# Nanobody designs against a Streptomyces recombinase domain

The target was a resolvase/invertase-type recombinase catalytic domain-containing protein from Streptomyces.

Target sequence: MATPPRLAYGYLRVLPGMGIQDVLRVQRDLVVFAEENGLVLADVFVEAKWQQLKAWQEVVTHCHTKNVANVVMPSPQHLHQIPVLAGIMRDEVEREIGGTLWLVEPLGQNAPAGQEAGRDR

Starting nanobody, numbered sequentially along the chain: QVQLVETGGGLVQPGGSLRLSCTASGFTVSDYSMNWVRQAPGKGLEWLSGIGWKGGIQYYADSVKGRFTISRDNAKNTLYLQMNSLQPDDTAVYFCARLAYRGLGLYLDYWGQGTQVTVSS

The predicted pose of the binder on its target:
């Protein structure tokens, strides 16, 4: 059963150690991932200075004003540098955008994140 | 006003167990990600565990995974930390703390005064 495309925004931060080629590769990965998951990237926002949040504020504003309920990020490191805190931050991000956060590289295996295998504490 | 009050600390033998409680007033614990943090003598703060507002998903630092269990009782507005298999290295002041989130930033905005846990033979 075919599902119509859903709009999404891409978001990435230029993290310490990322060069220009890493940024371009990551942007391509966002597009490929979106297509594989029935999402159409309406725009990709890049936080060139990773400590700033100007691009993120634009993403949040656009999610609410344009009724886009999906954001795609490359990996948990774009949420938080500490992996377990990236998991905690995912729920806060979804509350802030009013939608679904997609990670091209998901949260770590065996971490108690999301609806894990039969445990909800 | 927001308050967090920890109780349940004390002296315990190695291998023993304790359950810490953190009673909140001025806010509803289930609206926030809630956390346990400890500070051993002469050391910095160490994040131990968190429980998310969405679905009560539990997160643990590697140092306590498998031994400690975070939970909450929404009717009592209370957070718990069950600590099993305690060792001398677990000796610390234990704090509960509320997570604040703003635009991809996390910080602990309200803390209790802490409860002392001492593991000694």
């Amino acid at each position: 059963m075919a599902t119509p495309p859903r709009l999404a925004y891409g978001y990435l931060r230029v993290l310490p150690g990322m060069g220009i080629q890493d940024v371009l590769r990551v942007q391509r990965d966002l597009v490929v991932f979106a297509e594989e998951n029935g999402l159409v990237l309406a725009d990709v926002f890049v936080e060139a200075k990773w400590q700033q949040l100007k691009a993120w504020q634009e993403v949040v504003t656009h999610c609410h004003t344009k009724n886009v309920a999906n954001v795609v990020m490359p990996s948990p490191q774009h949420l938080h540098q500490i992996p377990v805190l990236a998991g905690i931050m995912r729920d806060e991000v979804e509350r802030e955008i009013g939608g679904t956060l997609w990670l091209v590289e998901p949260l770590g295996q065996n971490a108690p994140a999301g609806q894990e295998a039969g445990r909800d504490r | 006003q927001v308050q967090l009050v920890e109780t349940g600390g004390g002296l315990v033998q190695p291998g023993g167990s304790l359950r810490l409680s953190c009673t909140a007033s001025g806010f509803t614990v289930s609206d926030y990600s809630m956390n346990w943090v400890r500070q051993a003598p002469g050391k910095g703060l160490e994040w131990l565990s968190g429980i998310g507002w969405k679905g009560g998903i539990q997160y643990y630092a590697d140092s306590v995974k498998g031994r400690f269990t975070i939970s909450r009782d929404n009717a009592k507005n209370t957070l718990y930390l069950q600590m099993n298999s305690l060792q001398p290295d677990d000796t610390a002041v234990y704090f509960c703390a509320r997570l604040a989130y703003r635009g991809l930033g996390l910080y602990l905005d309200y803390w209790g005064q802490g409860t002392q846990v001492t593991v000694s033979s």

All structures and effects described here came from a prediction model, not from measurement, and may not reflect real binding.

## CDR3 and CDR2 along the target helices

The first design examined G103->D in the binder's CDR3. Predicted binding was enhanced, and the change was carried forward. G103 had only grazed target L53, W56 and E96, whereas D103 formed a hydrogen bond to target Q57, and the binder shifted its pose. The new bond may have outweighed the cost of placing a carboxylate near the like charge of target E96.

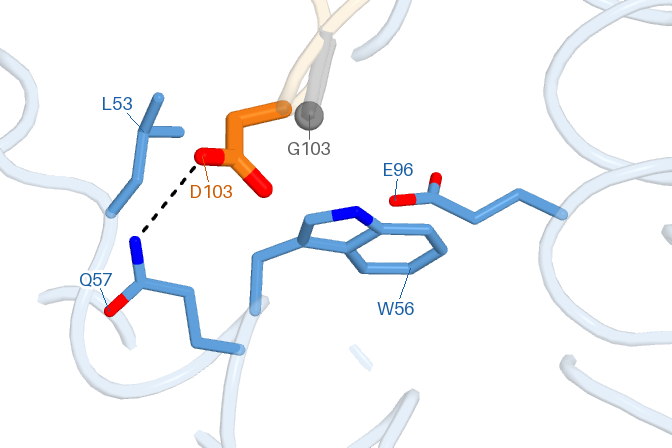
G103->D beside target L53, W56, Q57 and E96, with the old side chain in gray, the new one in orange and target residues in blue. Each close-up shows one of several predicted models, with close polar atoms joined by dashes; the description keeps to bonds found in a majority of the models.

The pair G52->S in CDR2 and G105->Q in CDR3 was flagged for a predicted affinity gain over the best design so far, and both changes were kept. Binder G52 had made no stable contact, but the serine hydroxyl bonded to target D91. Binder position 105 went from brushing target M89 to packing against target L53. Elsewhere, binder S33 gained a hydrogen bond to target E92, framework W47 settled against target V84 and L85, and binder I57 left target P112. Both new side chains found partners, so neither could be given the credit alone.

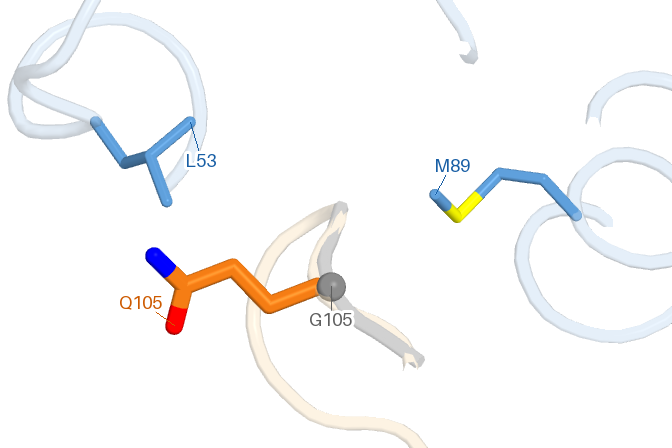
G105->Q with target L53 and M89.

Y101->E with D103->H, both in CDR3, was expected to weaken the complex greatly, and the pair was dropped. Binder Y101 had lain against target M89, E92, V93 and E96 and hydrogen bonded to E96. Glutamate retained only the packing on M89 and E92 and put a negative charge near E96. Binder H103 kept the bond to target Q57 and reached target L53, which binder Q105 no longer touched. Losing the tyrosine looked like the more damaging part, though this design could not separate the two.

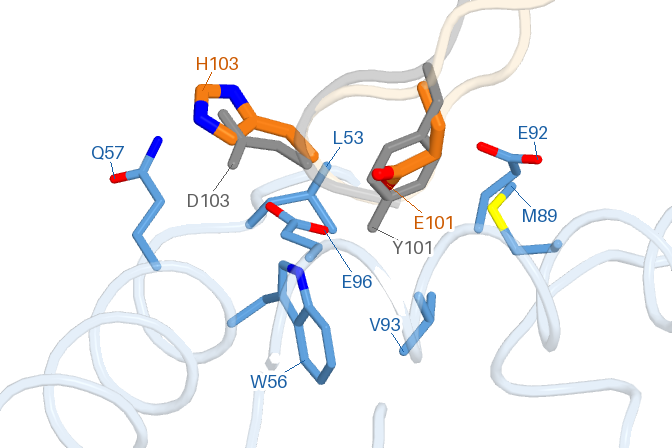
Y101->E and D103->H among target L53, Q57, M89, E92, V93 and E96.

A pass over W53->E with I57->K in CDR2 suggested severe harm to predicted binding, and neither change was kept. Binder W53 had rested on target D91 and R95, while I57 had scarcely reached D91. The variant could not be placed reliably on the target, so there were no new contacts to read. Trading a broad indole for a carboxylate beside an acidic target residue was one plausible cause.

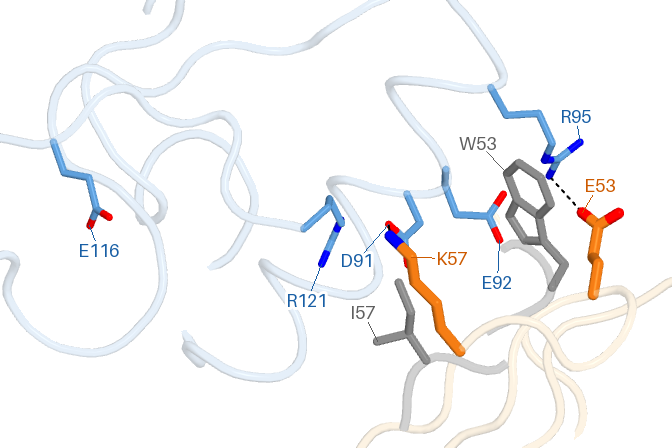
W53->E and I57->K with target D91, E92, R95, E116 and R121.

With K54->N in CDR2, the modelled complex seemed more loosely bound than the best design so far, so lysine stayed. K54 had packed against target D91 and formed a salt bridge with target E94, which the shorter, neutral asparagine hardly reached. The bond from binder S52 to target D91 also disappeared, as did the contact of binder W47 with target L85. This acidic patch appeared to suit a long, positive side chain.

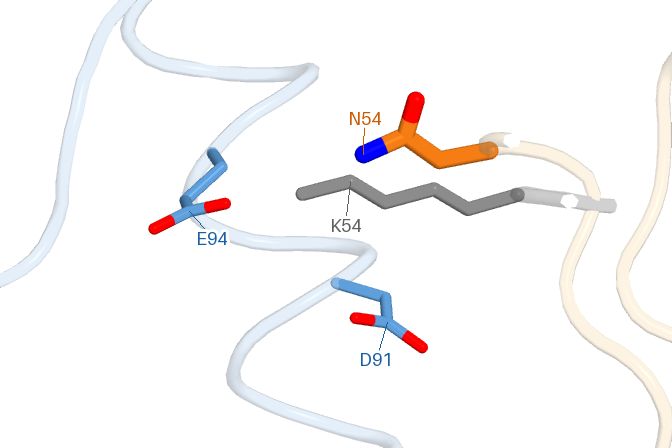
K54->N next to target D91 and E94.

The design carrying W53->H in CDR2 and Y101->H in CDR3 was assessed next, and its predicted binding was far weaker than that of the best design so far. No dependable pose emerged, and it was set aside. Histidine is aromatic, but it is smaller and more polar than either original residue. It may have covered too little of target D91 and R95 from position 53, too little of target M89, E92, V93 and E96 from position 101, or both.

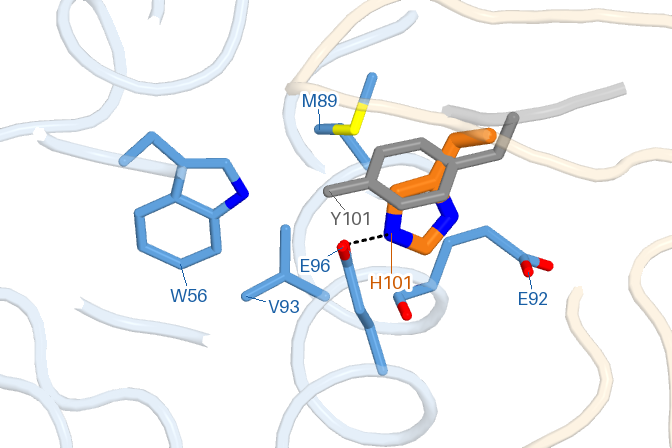
Y101->H with target W56, M89, E92, V93 and E96.

## CDR1 and CDR2 near target E92 and R95

Here S33->T in CDR1 was examined. Computed binding was enhanced, and this became the best design so far. Serine and threonine both hydrogen bonded to target E92, so the contact at this position did not explain the gain. The added methyl group may have helped hold the hydroxyl in a useful orientation.

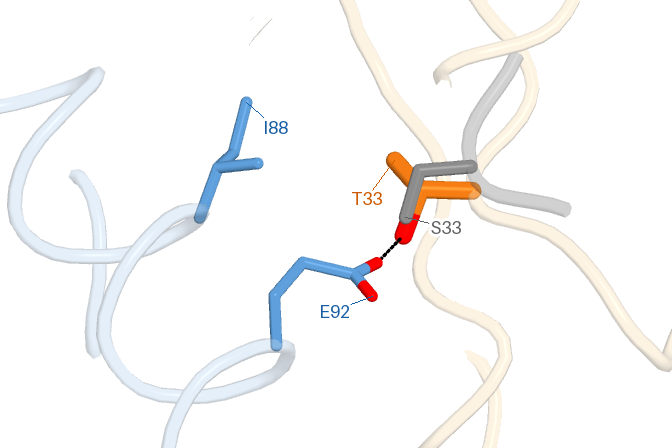
S33->T beside target I88 and E92.

D31->Y in CDR1 with W53->N in CDR2 was flagged for a large predicted loss of affinity and was not kept. The backbone hydrogen bond between binder D31 and target R95 was gone, and the tyrosine found no lasting partner. Binder W53 had covered target D91 and R95 and by now also bonded to target E92, whereas asparagine only skimmed R95. The pose moved as well. Both changes loosened the hold on target R95, so either could have contributed.

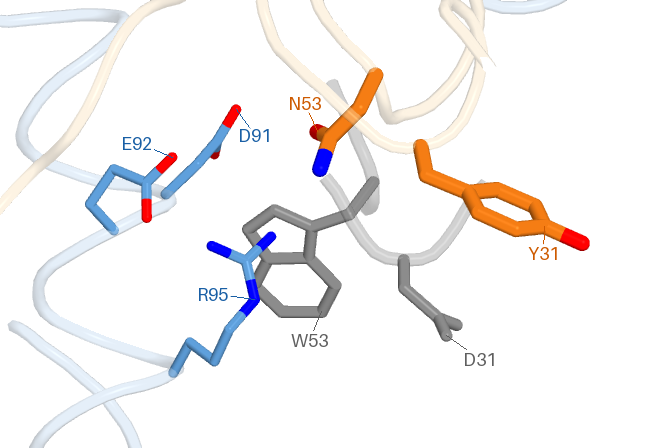
D31->Y and W53->N with target D91, E92 and R95.

## The helical face from target V84 to E96

Y59->A in CDR2 was expected to weaken the complex, and tyrosine was retained. Its ring had lain across target V84, G87 and I88, with hydrogen bonds to the G87 backbone and to D91. Alanine touched only I88. In the shifted pose, binder T33 picked up target I88 while binder W47 and L106 lost it. A methyl group apparently could not replace a residue that joined a hydrophobic patch to its polar neighbors.

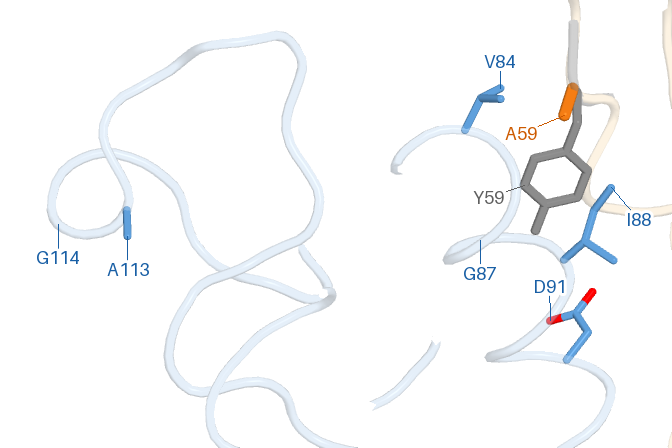
Y59->A with target V84, G87, I88 and D91.

A pass over Y101->E alone suggested that it hurt predicted binding, and it was not carried forward. The glutamate again stayed on target M89 and E92, lost V93, and replaced a hydrogen bond to E96 with a like-charge approach. Binder Q105 again left target L53, and the hydrogen bond from binder W53 moved from target E92 to the D91 backbone. The loss was milder than when D103->H accompanied it, although that earlier design also lacked T33.

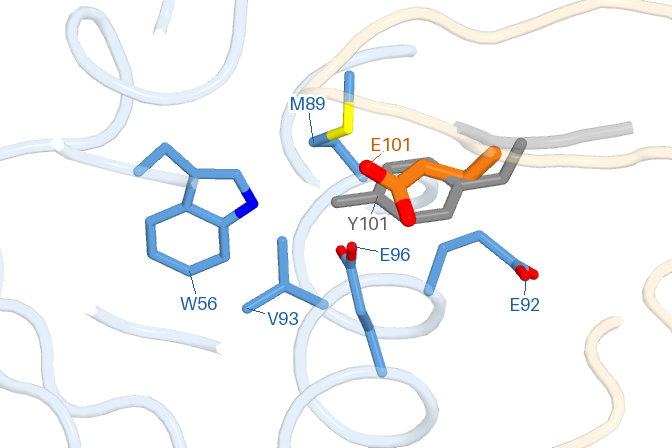
Y101->E facing target W56, M89, E92, V93 and E96.

With Y59->N, the modelled complex seemed far more loosely bound, and the best design so far stood. Asparagine made only glancing contact with target V84 and reproduced none of the tyrosine's hydrogen bonds. The binder shifted, bringing its Q58 onto target I88 and its L106 onto target L85, while its W53 lost the bond to target E92. A short polar amide may have suited this largely nonpolar patch even less than alanine did.

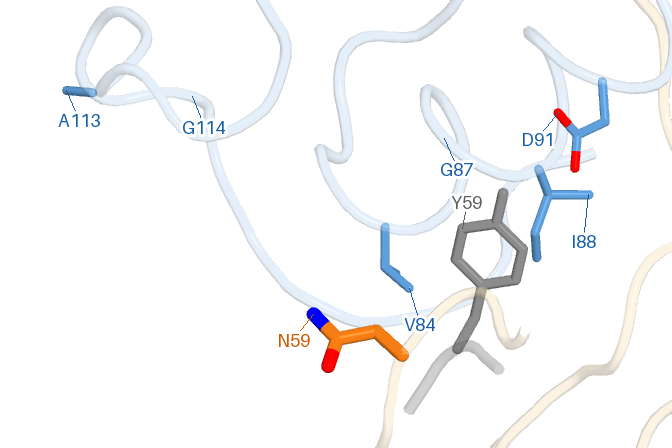
Y59->N with target V84, G87, I88 and D91.

The Y101->I design was assessed next, and its computed binding was far weaker than that of the best design so far, so it too was dropped. Isoleucine packed against target M89 and E92 but missed V93 and E96. The pose changed, and binder L104 lost target M89. Because a neutral residue also fared badly here, charge repulsion could not be the whole explanation at this position. The reach of the ring and its hydroxyl probably mattered.

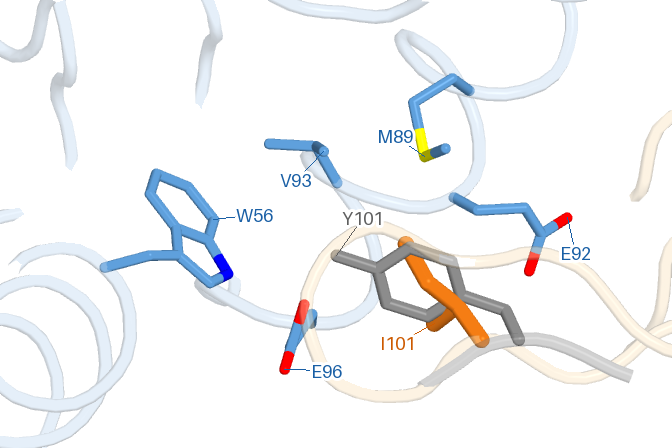
Y101->I facing target W56, M89, E92, V93 and E96.

Here L106->R in CDR3 was examined. Predicted binding was sharply diminished, and leucine stayed. L106 had sat against target I88 and M89, and with arginine the model found no convincing binding arrangement. The likely difficulty was fitting a long, charged side chain against hydrophobic residues.

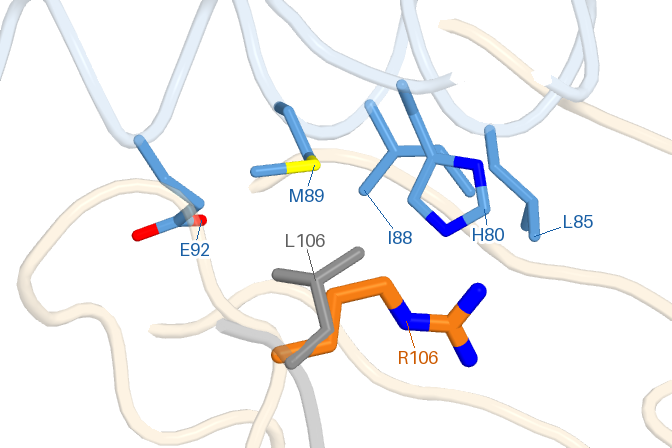
L106->R among target H80, L85, I88, M89 and E92.

Y59->S with Y101->L was flagged for a large predicted drop in affinity, and both tyrosines were retained. Together they had spanned the target helix from V84 to E96, with hydrogen bonds to G87, D91 and E96. Without them the binder had no reliable pose. Serine offered a hydroxyl without a ring and leucine offered bulk without a hydroxyl, so the result fitted the single changes at these sites, though their shares were unknown.

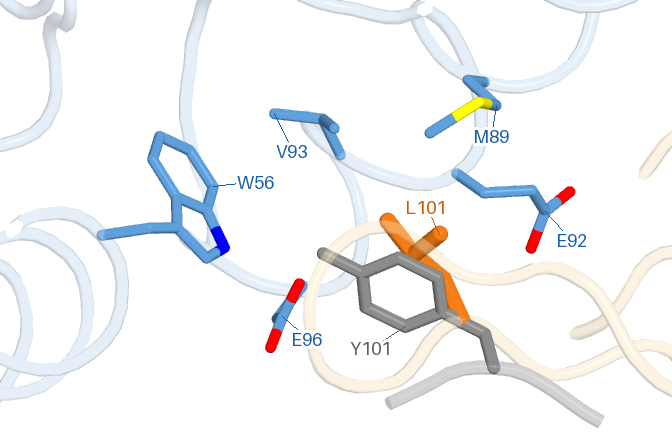
Y101->L with target W56, M89, E92, V93 and E96.

## Around target D91 and the L53 patch

S52->R in CDR2 with L104->K in CDR3 was expected to weaken the complex greatly and was set aside. Binder S52 had bonded to target D91, and L104 had nestled among target Y11, L53, W56 and M89. The variant's position on the target was too uncertain to assign contacts. Lysine may have been costly to bury in that hydrophobic cluster, and arginine may have been too bulky for the serine's place despite the nearby acid.

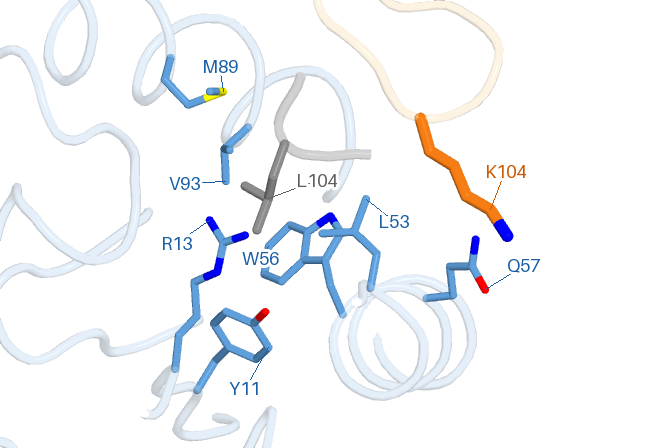
L104->K, with the variant laid onto the earlier design's pose, among target Y11, R13, L53, W56, Q57, M89 and V93.

A pass over Y32->P in CDR1 with S52->G in CDR2 suggested harm to predicted binding, and neither change was kept. Binder Y32 had only brushed target R95, while S52 had bonded to target D91, and neither replacement held a steady contact. The pose shifted, breaking the bonds from binder T33 to target E92 and from binder Y59 to the target G87 backbone. The missing hydroxyl, a loop reshaped by proline, or both could have been responsible.

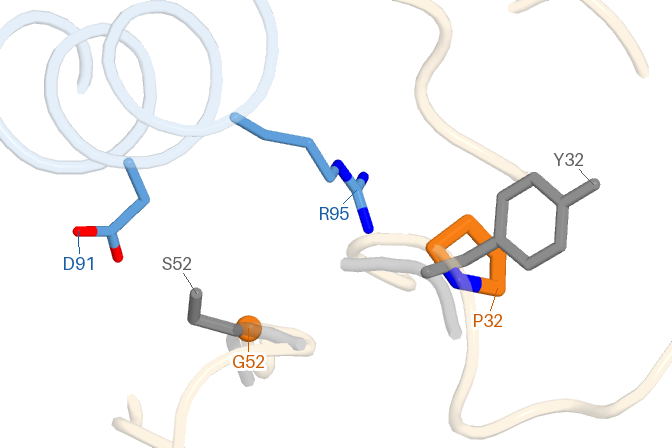
Y32->P and S52->G with target D91 and R95.

With D103->N and Q105->R in CDR3, the modelled complex seemed about as tightly bound as before, and the best design so far stayed in place. Binder N103 packed against target L53 and Q57, giving up the hydrogen bond to Q57 but also removing the like charge near target E96. Binder R105 lay on target L53 as glutamine had. Gains and losses may have cancelled, or these positions may simply have been tolerant.

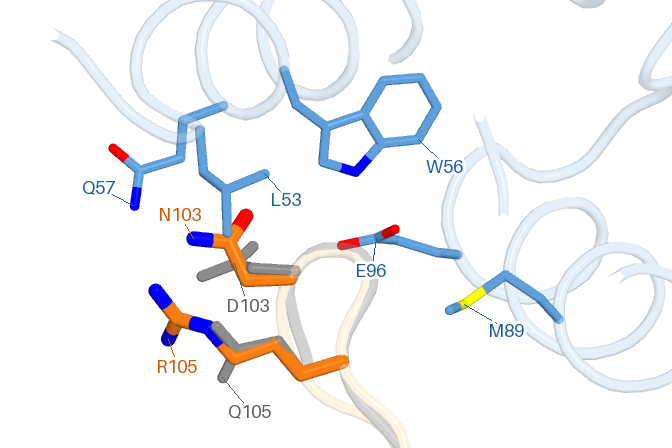
D103->N and Q105->R with target L53, W56, Q57, M89 and E96.

## The whole interface

The best design overall carried S33->T, G52->S, G103->D and G105->Q. Its predicted binding was far better than that of the starting nanobody, and its interface was modelled with confidence.

Final sequence: QVQLVETGGGLVQPGGSLRLSCTASGFTVSDYTMNWVRQAPGKGLEWLSGISWKGGIQYYADSVKGRFTISRDNAKNTLYLQMNSLQPDDTAVYFCARLAYRDLQLYLDYWGQGTQVTVSS

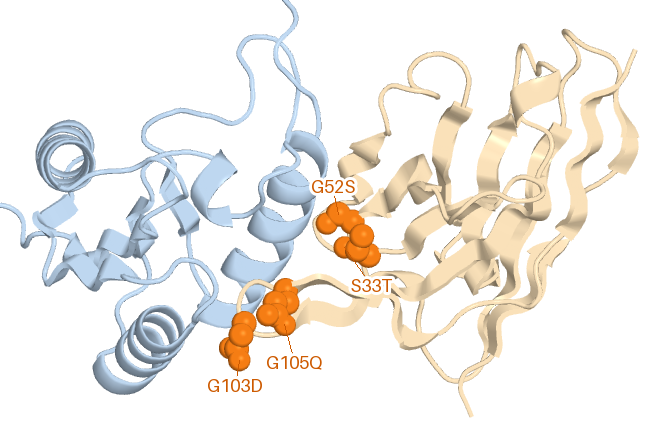
The whole final complex, with the target in pale blue, the binder in pale orange and the side chains that differ from the start as orange spheres.

The predictions favored large aromatic binder residues along the target helix from V84 to E96: Y59 over V84, G87 and I88, W53 over D91 and R95, and Y101 over M89, E92, V93 and E96. Each combined packing with hydrogen bonding. Single changes supported both tyrosines, while W53 was only ever replaced alongside another residue.

The target's acidic residues were best met by small hydroxyl side chains at binder positions 33 and 52, facing E92 and D91, and by lysine at binder position 54, facing E94. Its hydrophobic surface was covered by binder W47, L104 and L106. Binder positions 103 and 105 looked more permissive, with the asparagine and arginine pair doing about as well as aspartate and glutamine.

The predictions argued against shrinking the binder's aromatics at 53, 59 and 101, placing an acid at 101, or swapping K54 for a short neutral residue. They also disfavored a positive charge in place of L106 and, on the evidence of a paired change only, in place of L104.